# An antibody Fv against the mitochondrial 10 kDa heat shock protein

One leucine lay at the heart of this site, a greasy side chain on a strand it shared with a lysine and a glutamate. It belonged to our target, the mitochondrial 10 kDa heat shock protein, co-chaperonin of Hsp60. Every structure and binding outcome here was predicted by computer, and none was measured.

The target sequence: MATSIKSIRALAPLLDRVLVQRIKAEAKTASGIFLPESSVEKLNEAKVLAVGPGALDKKGNRLPMGVAVGDRVLIPQFGGSPVKAGEEEYQLFRDSEILAKINE

The starting Fv: VH: QVQLVQSGAEVKKPGASVKVSCKASGYTFAFDLINWMRQAPGQGLEWMGWIYIRDGKPKYADKFQGRVTFTLDTSISTAYMELSRLRSDDTAVYYCARSHVIHNYFDYWGQGTLVTVSS VL: DVVMTQSPLSLPVTLGQPASISCRSSQSLLDSYGTAYLHWYLQKPGQSPQLLIYKVYNRFSGVPDRFSGSGSGTDFTLKISRVEAEDVGVYYCMQSLVRPFTFGQGTKLEIK

Computed backbone of the complex, before any changes:
Amino acid sequence: MATSIKSIRALAPLLDRVLVQRIKAEAKTASGIFLPESSVEKLNEAKVLAVGPGALDKKGNRLPMGVAVGDRVLIPQFGGSPVKAGEEEYQLFRDSEILAKINE
Amino acid sequence: QVQLVQSGAEVKKPGASVKVSCKASGYTFAFDLINWMRQAPGQGLEWMGWIYIRDGKPKYADKFQGRVTFTLDTSISTAYMELSRLRSDDTAVYYCARSHVIHNYFDYWGQGTLVTVSS
Amino acid sequence: DVVMTQSPLSLPVTLGQPASISCRSSQSLLDSYGTAYLHWYLQKPGQSPQLLIYKVYNRFSGVPDRFSGSGSGTDFTLKISRVEAEDVGVYYCMQSLVRPFTFGQGTKLEIK
């Protein structure tokens, strides 16, 4: 169930949360012909759009985040918290729920 | 509609610093970046890094880490690039350009700022 | 760093004839969804670069349809179906899959 908000610009991830957006597959063949939406596979690659300040340890120190804005990441197929703003869908994950960085 | 306007040409001596401004026309989309490139005379383009408008956090190409600083003044929609400890091989036209963090192509470019470093 | 290699580096063309510019990357520019992050820019004499084609195939707003892009993975081509005088300048390919973003050396297109 997705949370809907007016503008994604207003959303600031708290603690160790990370805002991502799945990168959509190219819907065209190499010749530029559009394919039906049903033939486009969904994958678990996303781009990091916003990063929270980090979780606090027991002493109140900020723990470093494992990802940064612009990183390509592998996210789990399930989990996270969906967020909808306008026609765009985003997801919030905890830093520890992100599976890997890709190529960085 | 979308415009990036840069500060004027500068002449500097080796060892000095230069600060180039890049003012964006009024509107930014969520998740926009300001990228900085340079082009030495008669040479190609080199990406220096970016600054993320939303949080003001920069990313620098390793080559420039430690010499370059990107900053924002969001109140006047202006990004800045400061390059320190200038050398003669820093003589170049410096460009700012807008991108979106998802797509990473540079849709609009500033007019460029010539920085000349000579003794 | 991903190395982008353009050929030719100098391209004299007769007005009205086609032109073709090649760009090769040292590694695949495809993301997990099969989208290649390869873009083409034109720098006209005395001007800043301008975007022509993004993500291999897509013409940017205002770019004439005589410009087209093709390619896959590591080999990319920009084509101009009929060269006009306003097409003179230096053409750059750029990859933006992996930081640092890197440009080809440029191809200078001139009218014979």

Binder residues carry H: or L: for the heavy or light chain, and target residues have no prefix. Numbering is sequential along each chain and follows no antibody scheme.

That leucine was Leu49, and in the starting model H:Phe31, H:Tyr52 and H:Ile102 gathered around it. CDR-H1 also met the helix bearing Arg9, while CDR-L1 faced Glu45 and CDR-L3 reached Asp71. Each variant was built on and compared with the best design so far, the parent sequence.

## CDR-H2 and the light-chain loops

We began with H:Arg54Tyr/L:Leu97Lys. In CDR-H2, the arginine hydrogen-bonded to the Leu11 backbone and rested against Ala50, while the CDR-L3 leucine lay against Arg72. The variant ranked far lower and could not be placed reliably on the target. A lysine beside Arg72 might have been repelled, but the pairing left each edit's share unknown.

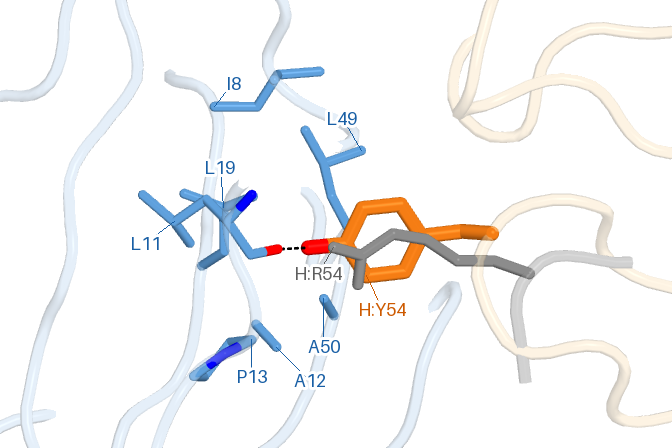
H:Arg54Tyr near Leu11 and Ala50, with the old side chain gray, the new one orange and target residues blue. Only one of the repeated predictions is pictured each time, with dashes for its possible hydrogen bonds; the text goes by what most predictions agree on, which may be fewer bonds.

Next came L:Tyr57Ser/L:Arg99Gly. The CDR-L2 tyrosine touched the target's Ala30, and the CDR-L3 arginine bonded to the Gly70 backbone and formed a salt bridge with Asp71. The predicted effect was strongly negative, with no dependable binding geometry. Glycine has no side chain to replace those bonds, so losing the arginine was a plausible cause.

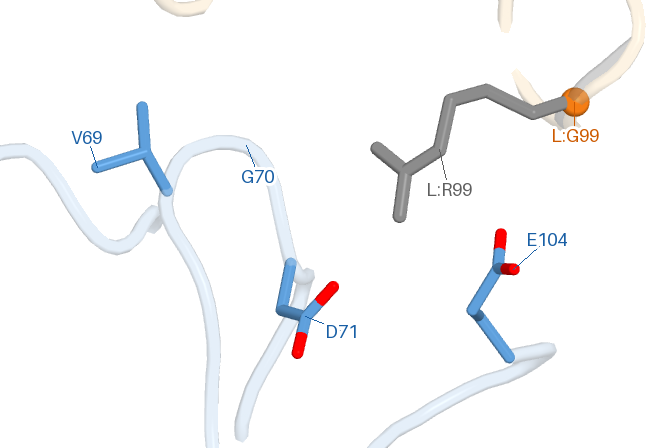
L:Arg99Gly laid onto the earlier design's pose, beside Gly70 and Asp71.

L:Tyr33Ala trimmed a CDR-L1 residue that contacted Ile23, Ala25, Leu43 and Glu45 and hydrogen-bonded to the backbones of Ile23, Leu43 and Glu45. This variant ranked far higher and became the parent sequence. Alanine kept only the contacts with Ile23 and Ala25, while L:Asp31 gained one with Ile23. Perhaps the loop settled more comfortably without the ring, though the contacts alone did not explain so large a gain.

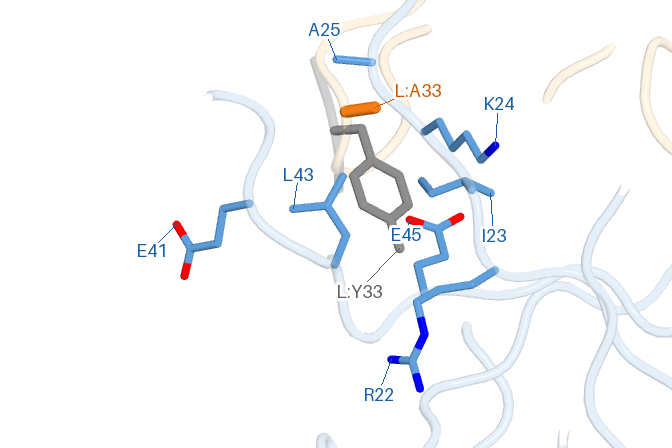
L:Tyr33Ala among Ile23, Ala25, Leu43 and Glu45.

## Around Leu49

In this parent, H:Val101 of CDR-H3 nestled against Leu49 and Val69. H:Val101Gln was predicted to weaken binding greatly, and no trustworthy complex emerged. A longer side chain ending in a polar amide probably suited this hydrophobic patch poorly.

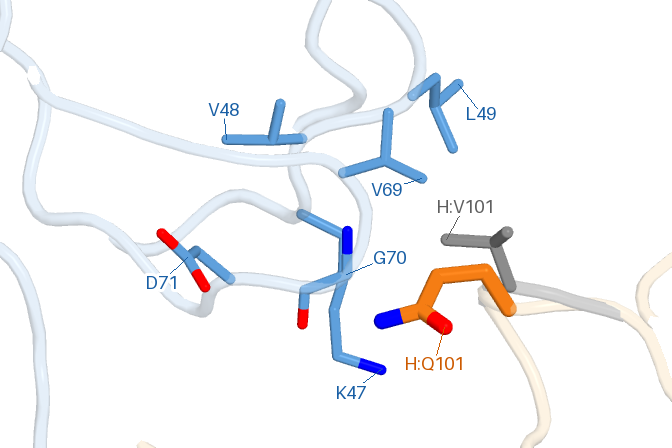
H:Val101Gln laid onto the earlier design's pose, near Leu49 and Val69.

What about a larger ring in CDR-H1? H:Phe31Trp replaced a phenylalanine seated among Ile8, Leu19, Leu49 and Tyr90. It gave a poorer predicted binder. Tryptophan missed Leu19 while keeping the other partners, and H:Val101 lost Leu49, suggesting that the indole sat less deeply and disturbed its neighbours.

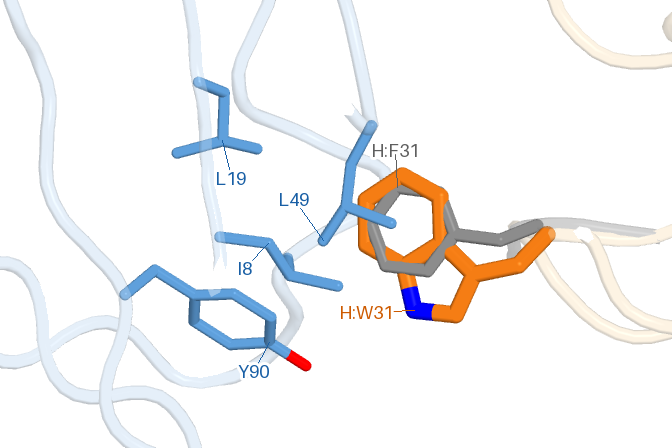
H:Phe31Trp with Ile8, Leu19, Leu49 and Tyr90.

H:Val101Met returned to the valine beside Leu49 and Val69, and was inferior by the score. Methionine kept those contacts, reached Gly70 and made a backbone hydrogen bond to Lys47, while H:Arg54 picked up Ala50. However, H:Trp50 lost Gly70 and H:Ile102 lost its backbone bond to Lys47. Extra length seemed to crowd this position, with a nonpolar chain costing less than glutamine had.

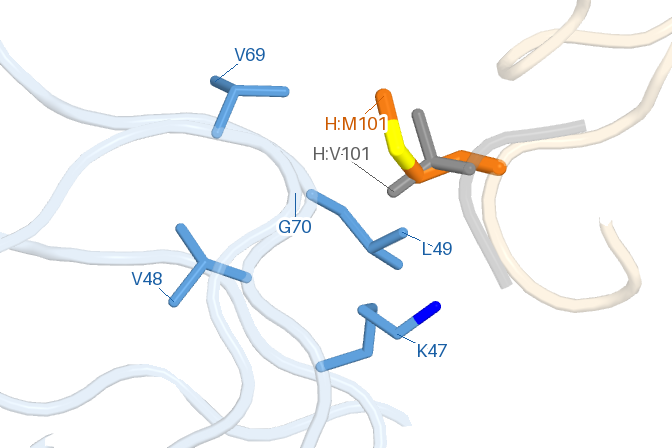
H:Val101Met beside Lys47, Leu49, Val69 and Gly70.

## The edges near Glu26 and Arg9

L:Thr35Ser removed a methyl group from a CDR-L1 residue that only grazed Glu26. The variant ranked much lower, and its placement was uncertain. So faint a contact offered no explanation, although threonine's branching may have supported the loop's shape.

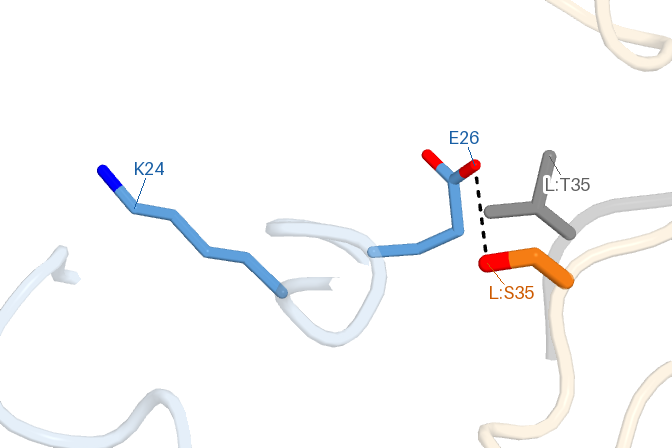
L:Thr35Ser near Lys24 and Glu26.

Over in CDR-H1, H:Phe29Ser replaced a residue that, in this parent, just brushed Arg9. The predicted effect was positive, and the edit was carried forward. Serine made a backbone hydrogen bond to Arg9, as phenylalanine had in the starting model. The benefit therefore probably came from how the loop sat, since that bond did not require a serine.

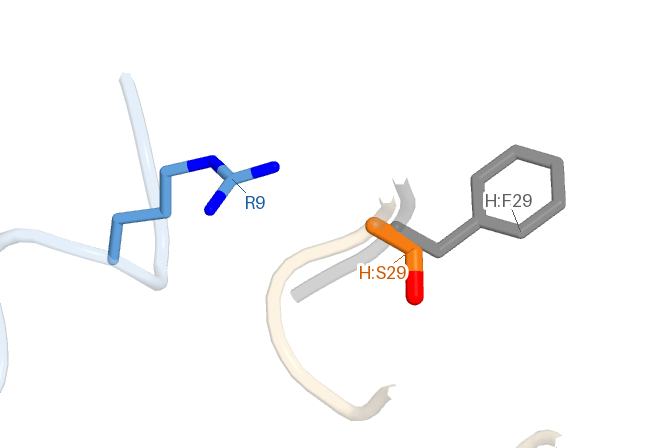
H:Phe29Ser beside Arg9.

## Glu45, Lys47 and Asp71

L:Tyr37Phe/L:Arg99Lys changed a CDR-L1 tyrosine at the fringe of Lys47 and the arginine that held Gly70 and Asp71. The result was a far poorer predicted binder. Phenylalanine found no lasting partner, and lysine merely skimmed Gly70, without the salt bridge. H:Val101 also lost Leu49 and Val69, and L:Ala33 lost Ile23. Positive charge alone may not have replaced arginine's reach and hydrogen bonding, though the missing tyrosine hydroxyl could also have mattered.

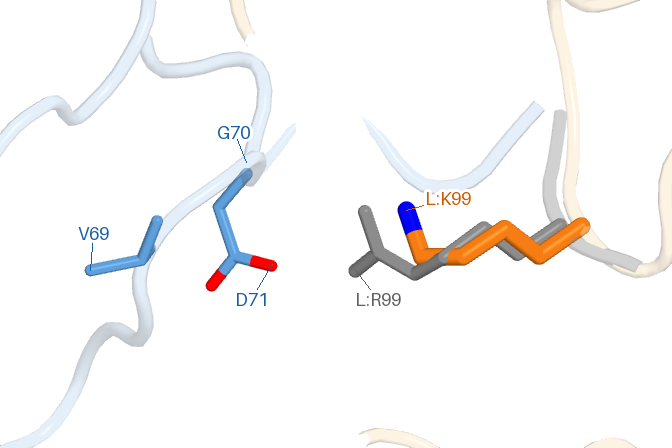
L:Arg99Lys with Val69, Gly70 and Asp71.

H:Asn104Arg altered a CDR-H3 residue in marginal contact with Lys47. It was far inferior by the score, and the prediction settled on no reliable arrangement. A bulky positive side chain beside the target's lysine likely brought repulsion, crowding or both.

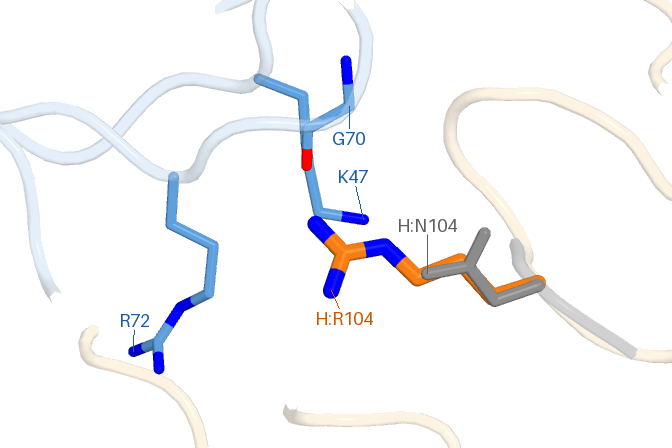
H:Asn104Arg laid onto the earlier design's pose, near Lys47 and Arg72.

L:Ala33Tyr put tyrosine back where alanine now touched Ile23. This was predicted to weaken binding sharply. The tyrosine again met Ile23, Ala25, Leu43 and Glu45 and bonded to the Leu43 and Glu45 backbones, while L:Asp31 lost Ile23. Both directions of the swap thus agreed, suggesting that the ring's extra contacts came at a greater cost to the loop's fit.

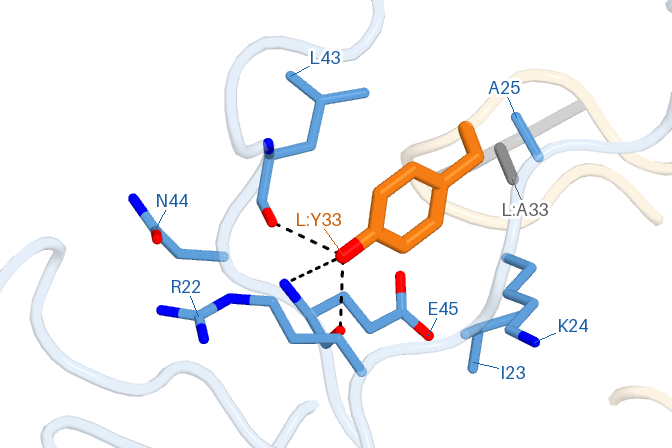
L:Ala33Tyr among Ile23, Ala25, Leu43 and Glu45.

H:Lys59Arg/H:Asn104Asp changed a CDR-H2 lysine that scarcely reached Ala68 and the asparagine at the edge of Lys47. The variant was a better predicted binder, and both edits entered the parent sequence. H:Arg59 bonded to the Val69 backbone and formed a salt bridge with Asp71, while H:Asp104 formed one with Lys47. Matching the target's charges apparently outweighed losing the backbone bond from H:Ile102 to Lys47 and the contact of L:Val98 with the target's Glu104. Neither edit could be credited alone.

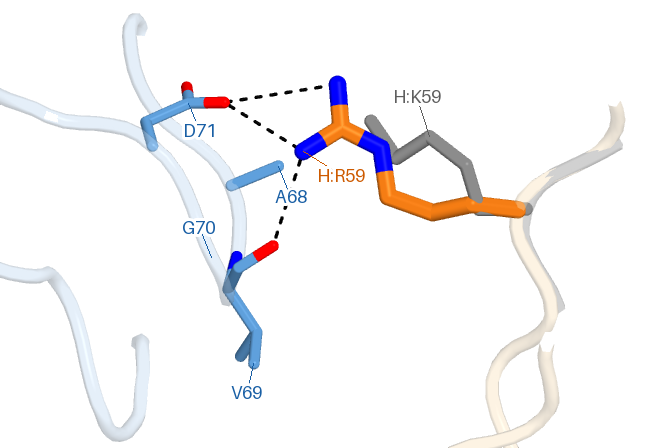
H:Lys59Arg beside Ala68, Val69 and Asp71.

Then came H:Tyr52Phe/H:Arg59Lys, both in CDR-H2. The tyrosine bonded to the Leu49 backbone and leaned on Val69, and the arginine held Val69 and Asp71. The pair ranked lower. Phenylalanine kept Val69 but lacked the hydrogen bond, and lysine only brushed Ala68 and Val69, although L:Val98 regained Glu104. Lost polar bonds at either position could have accounted for the drop.

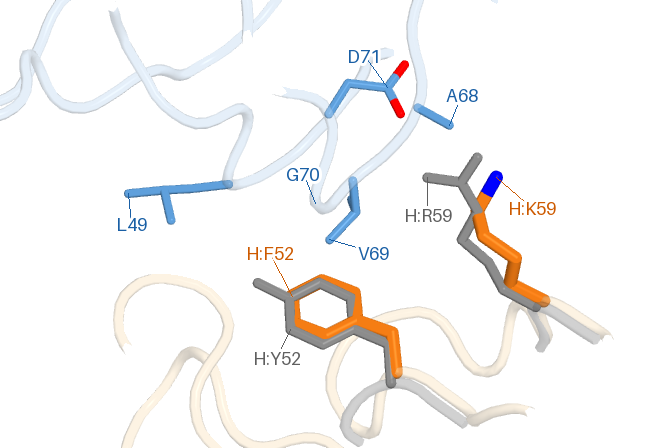
H:Tyr52Phe/H:Arg59Lys with Leu49, Val69 and Asp71.

## The Ile23 loop and the Arg9 helix

L:Asp31Val exchanged the CDR-L1 aspartate lying against Ile23 for a hydrophobic residue. The predicted effect was large and negative. Valine contacted Arg72 instead, and L:Leu97 lost its own contact there. The aspartate may have helped to keep the light-chain loops in position.

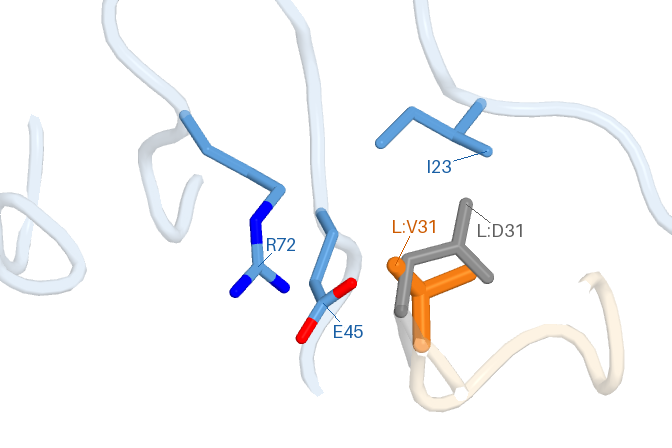
L:Asp31Val with Ile23, Glu45 and Arg72.

H:Ala30Gln/H:Tyr52Trp enlarged both the CDR-H1 alanine against Arg9 and the tyrosine that met Val69 and the Leu49 backbone. This variant ranked far lower, with no credible docking. Either site might have lacked room, and tryptophan also gave up the tyrosine hydroxyl.

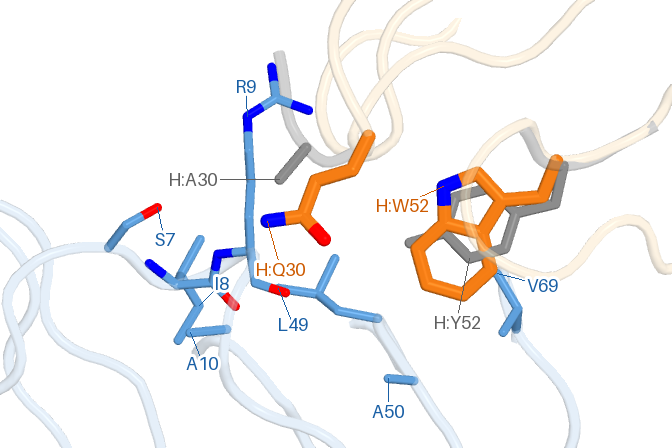
H:Ala30Gln/H:Tyr52Trp laid onto the earlier design's pose, near Arg9, Leu49 and Val69.

L:Tyr57Ser now appeared alone, at a tyrosine that no longer had a consistent target contact. The ranking was about the same, and the parent sequence stayed. Serine found no partner either. This pointed toward L:Arg99Gly as the costly edit in the earlier pair, although the parent had since changed.

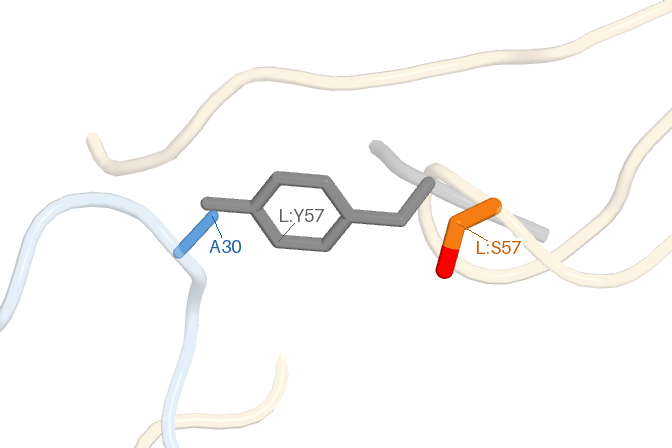
L:Tyr57Ser near the target's Ala30.

H:Ala30Val added branching to the alanine resting on Arg9 and was predicted to weaken binding. Valine still touched Arg9, but H:Thr28 lost its backbone bond there, and H:Val101 lost Leu49 and Val69. Even modest bulk seemed to shift the heavy chain, consistent with the variant carrying glutamine here.

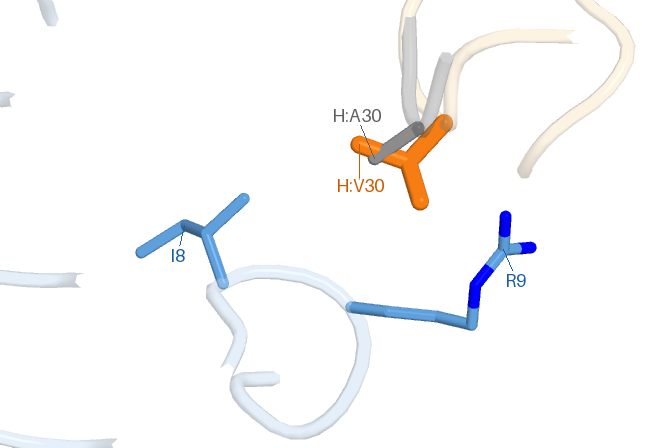
H:Ala30Val beside Ile8 and Arg9.

H:Arg54Tyr, on its own, replaced an arginine now bonded to the backbones of Ile8 and Leu11. By the score, it was far inferior. Tyrosine kept the Leu11 bond and lay against Ala12 and Ala50, but the Ile8 bond disappeared and H:Val101 lost Val69. Arginine's flexible chain and spread of hydrogen-bond donors probably suited these backbone carbonyls better, which could also help explain the first variant.

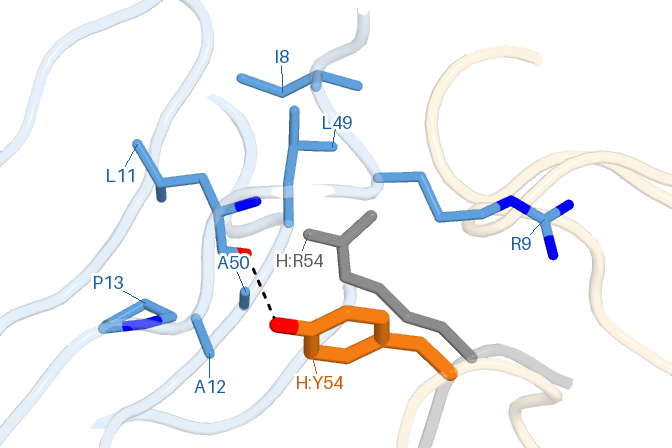
H:Arg54Tyr with Ile8, Leu11, Ala12 and Ala50.

## The whole interface

The best design overall carried H:Phe29Ser/H:Lys59Arg/H:Asn104Asp/L:Tyr33Ala. It ranked far higher than the start, and its interface was predicted with confidence.

Its sequence: VH: QVQLVQSGAEVKKPGASVKVSCKASGYTSAFDLINWMRQAPGQGLEWMGWIYIRDGKPRYADKFQGRVTFTLDTSISTAYMELSRLRSDDTAVYYCARSHVIHDYFDYWGQGTLVTVSS VL: DVVMTQSPLSLPVTLGQPASISCRSSQSLLDSAGTAYLHWYLQKPGQSPQLLIYKVYNRFSGVPDRFSGSGSGTDFTLKISRVEAEDVGVYYCMQSLVRPFTFGQGTKLEIK

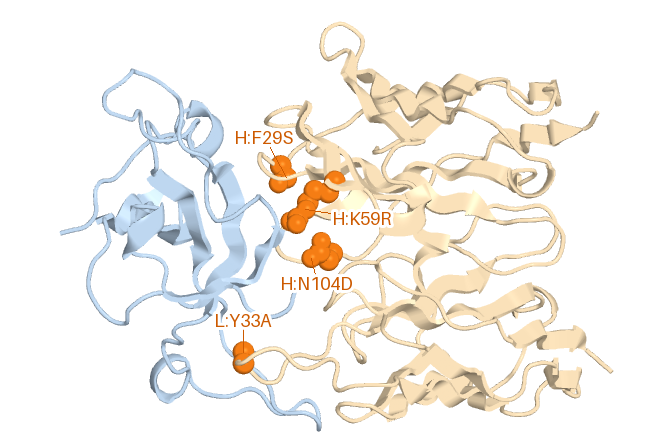
The final complex, with the target pale blue, the binder pale orange and side chains that differ from the start as orange spheres.

So what did this target want? Around Leu49, the predictions favored closely fitted hydrophobic residues: phenylalanine at H:31 and valine at H:101, alongside H:Ile102 and H:Tyr52 with its bond to the target backbone. They favored arginine at H:54 for the Ile8 and Leu11 backbones. On the evidence of paired edits, they also favored complementary charges, with arginines at H:59 and L:99 facing Asp71 and aspartate at H:104 facing Lys47.

At the edges, the predictions preferred small residues at H:29, H:30 and L:33, with L:Asp31 and L:Thr35 left in place, while L:57 tolerated serine. They argued against extra bulk around Leu49, a positive charge beside Lys47, and keeping a large ring simply because it touched more of the target.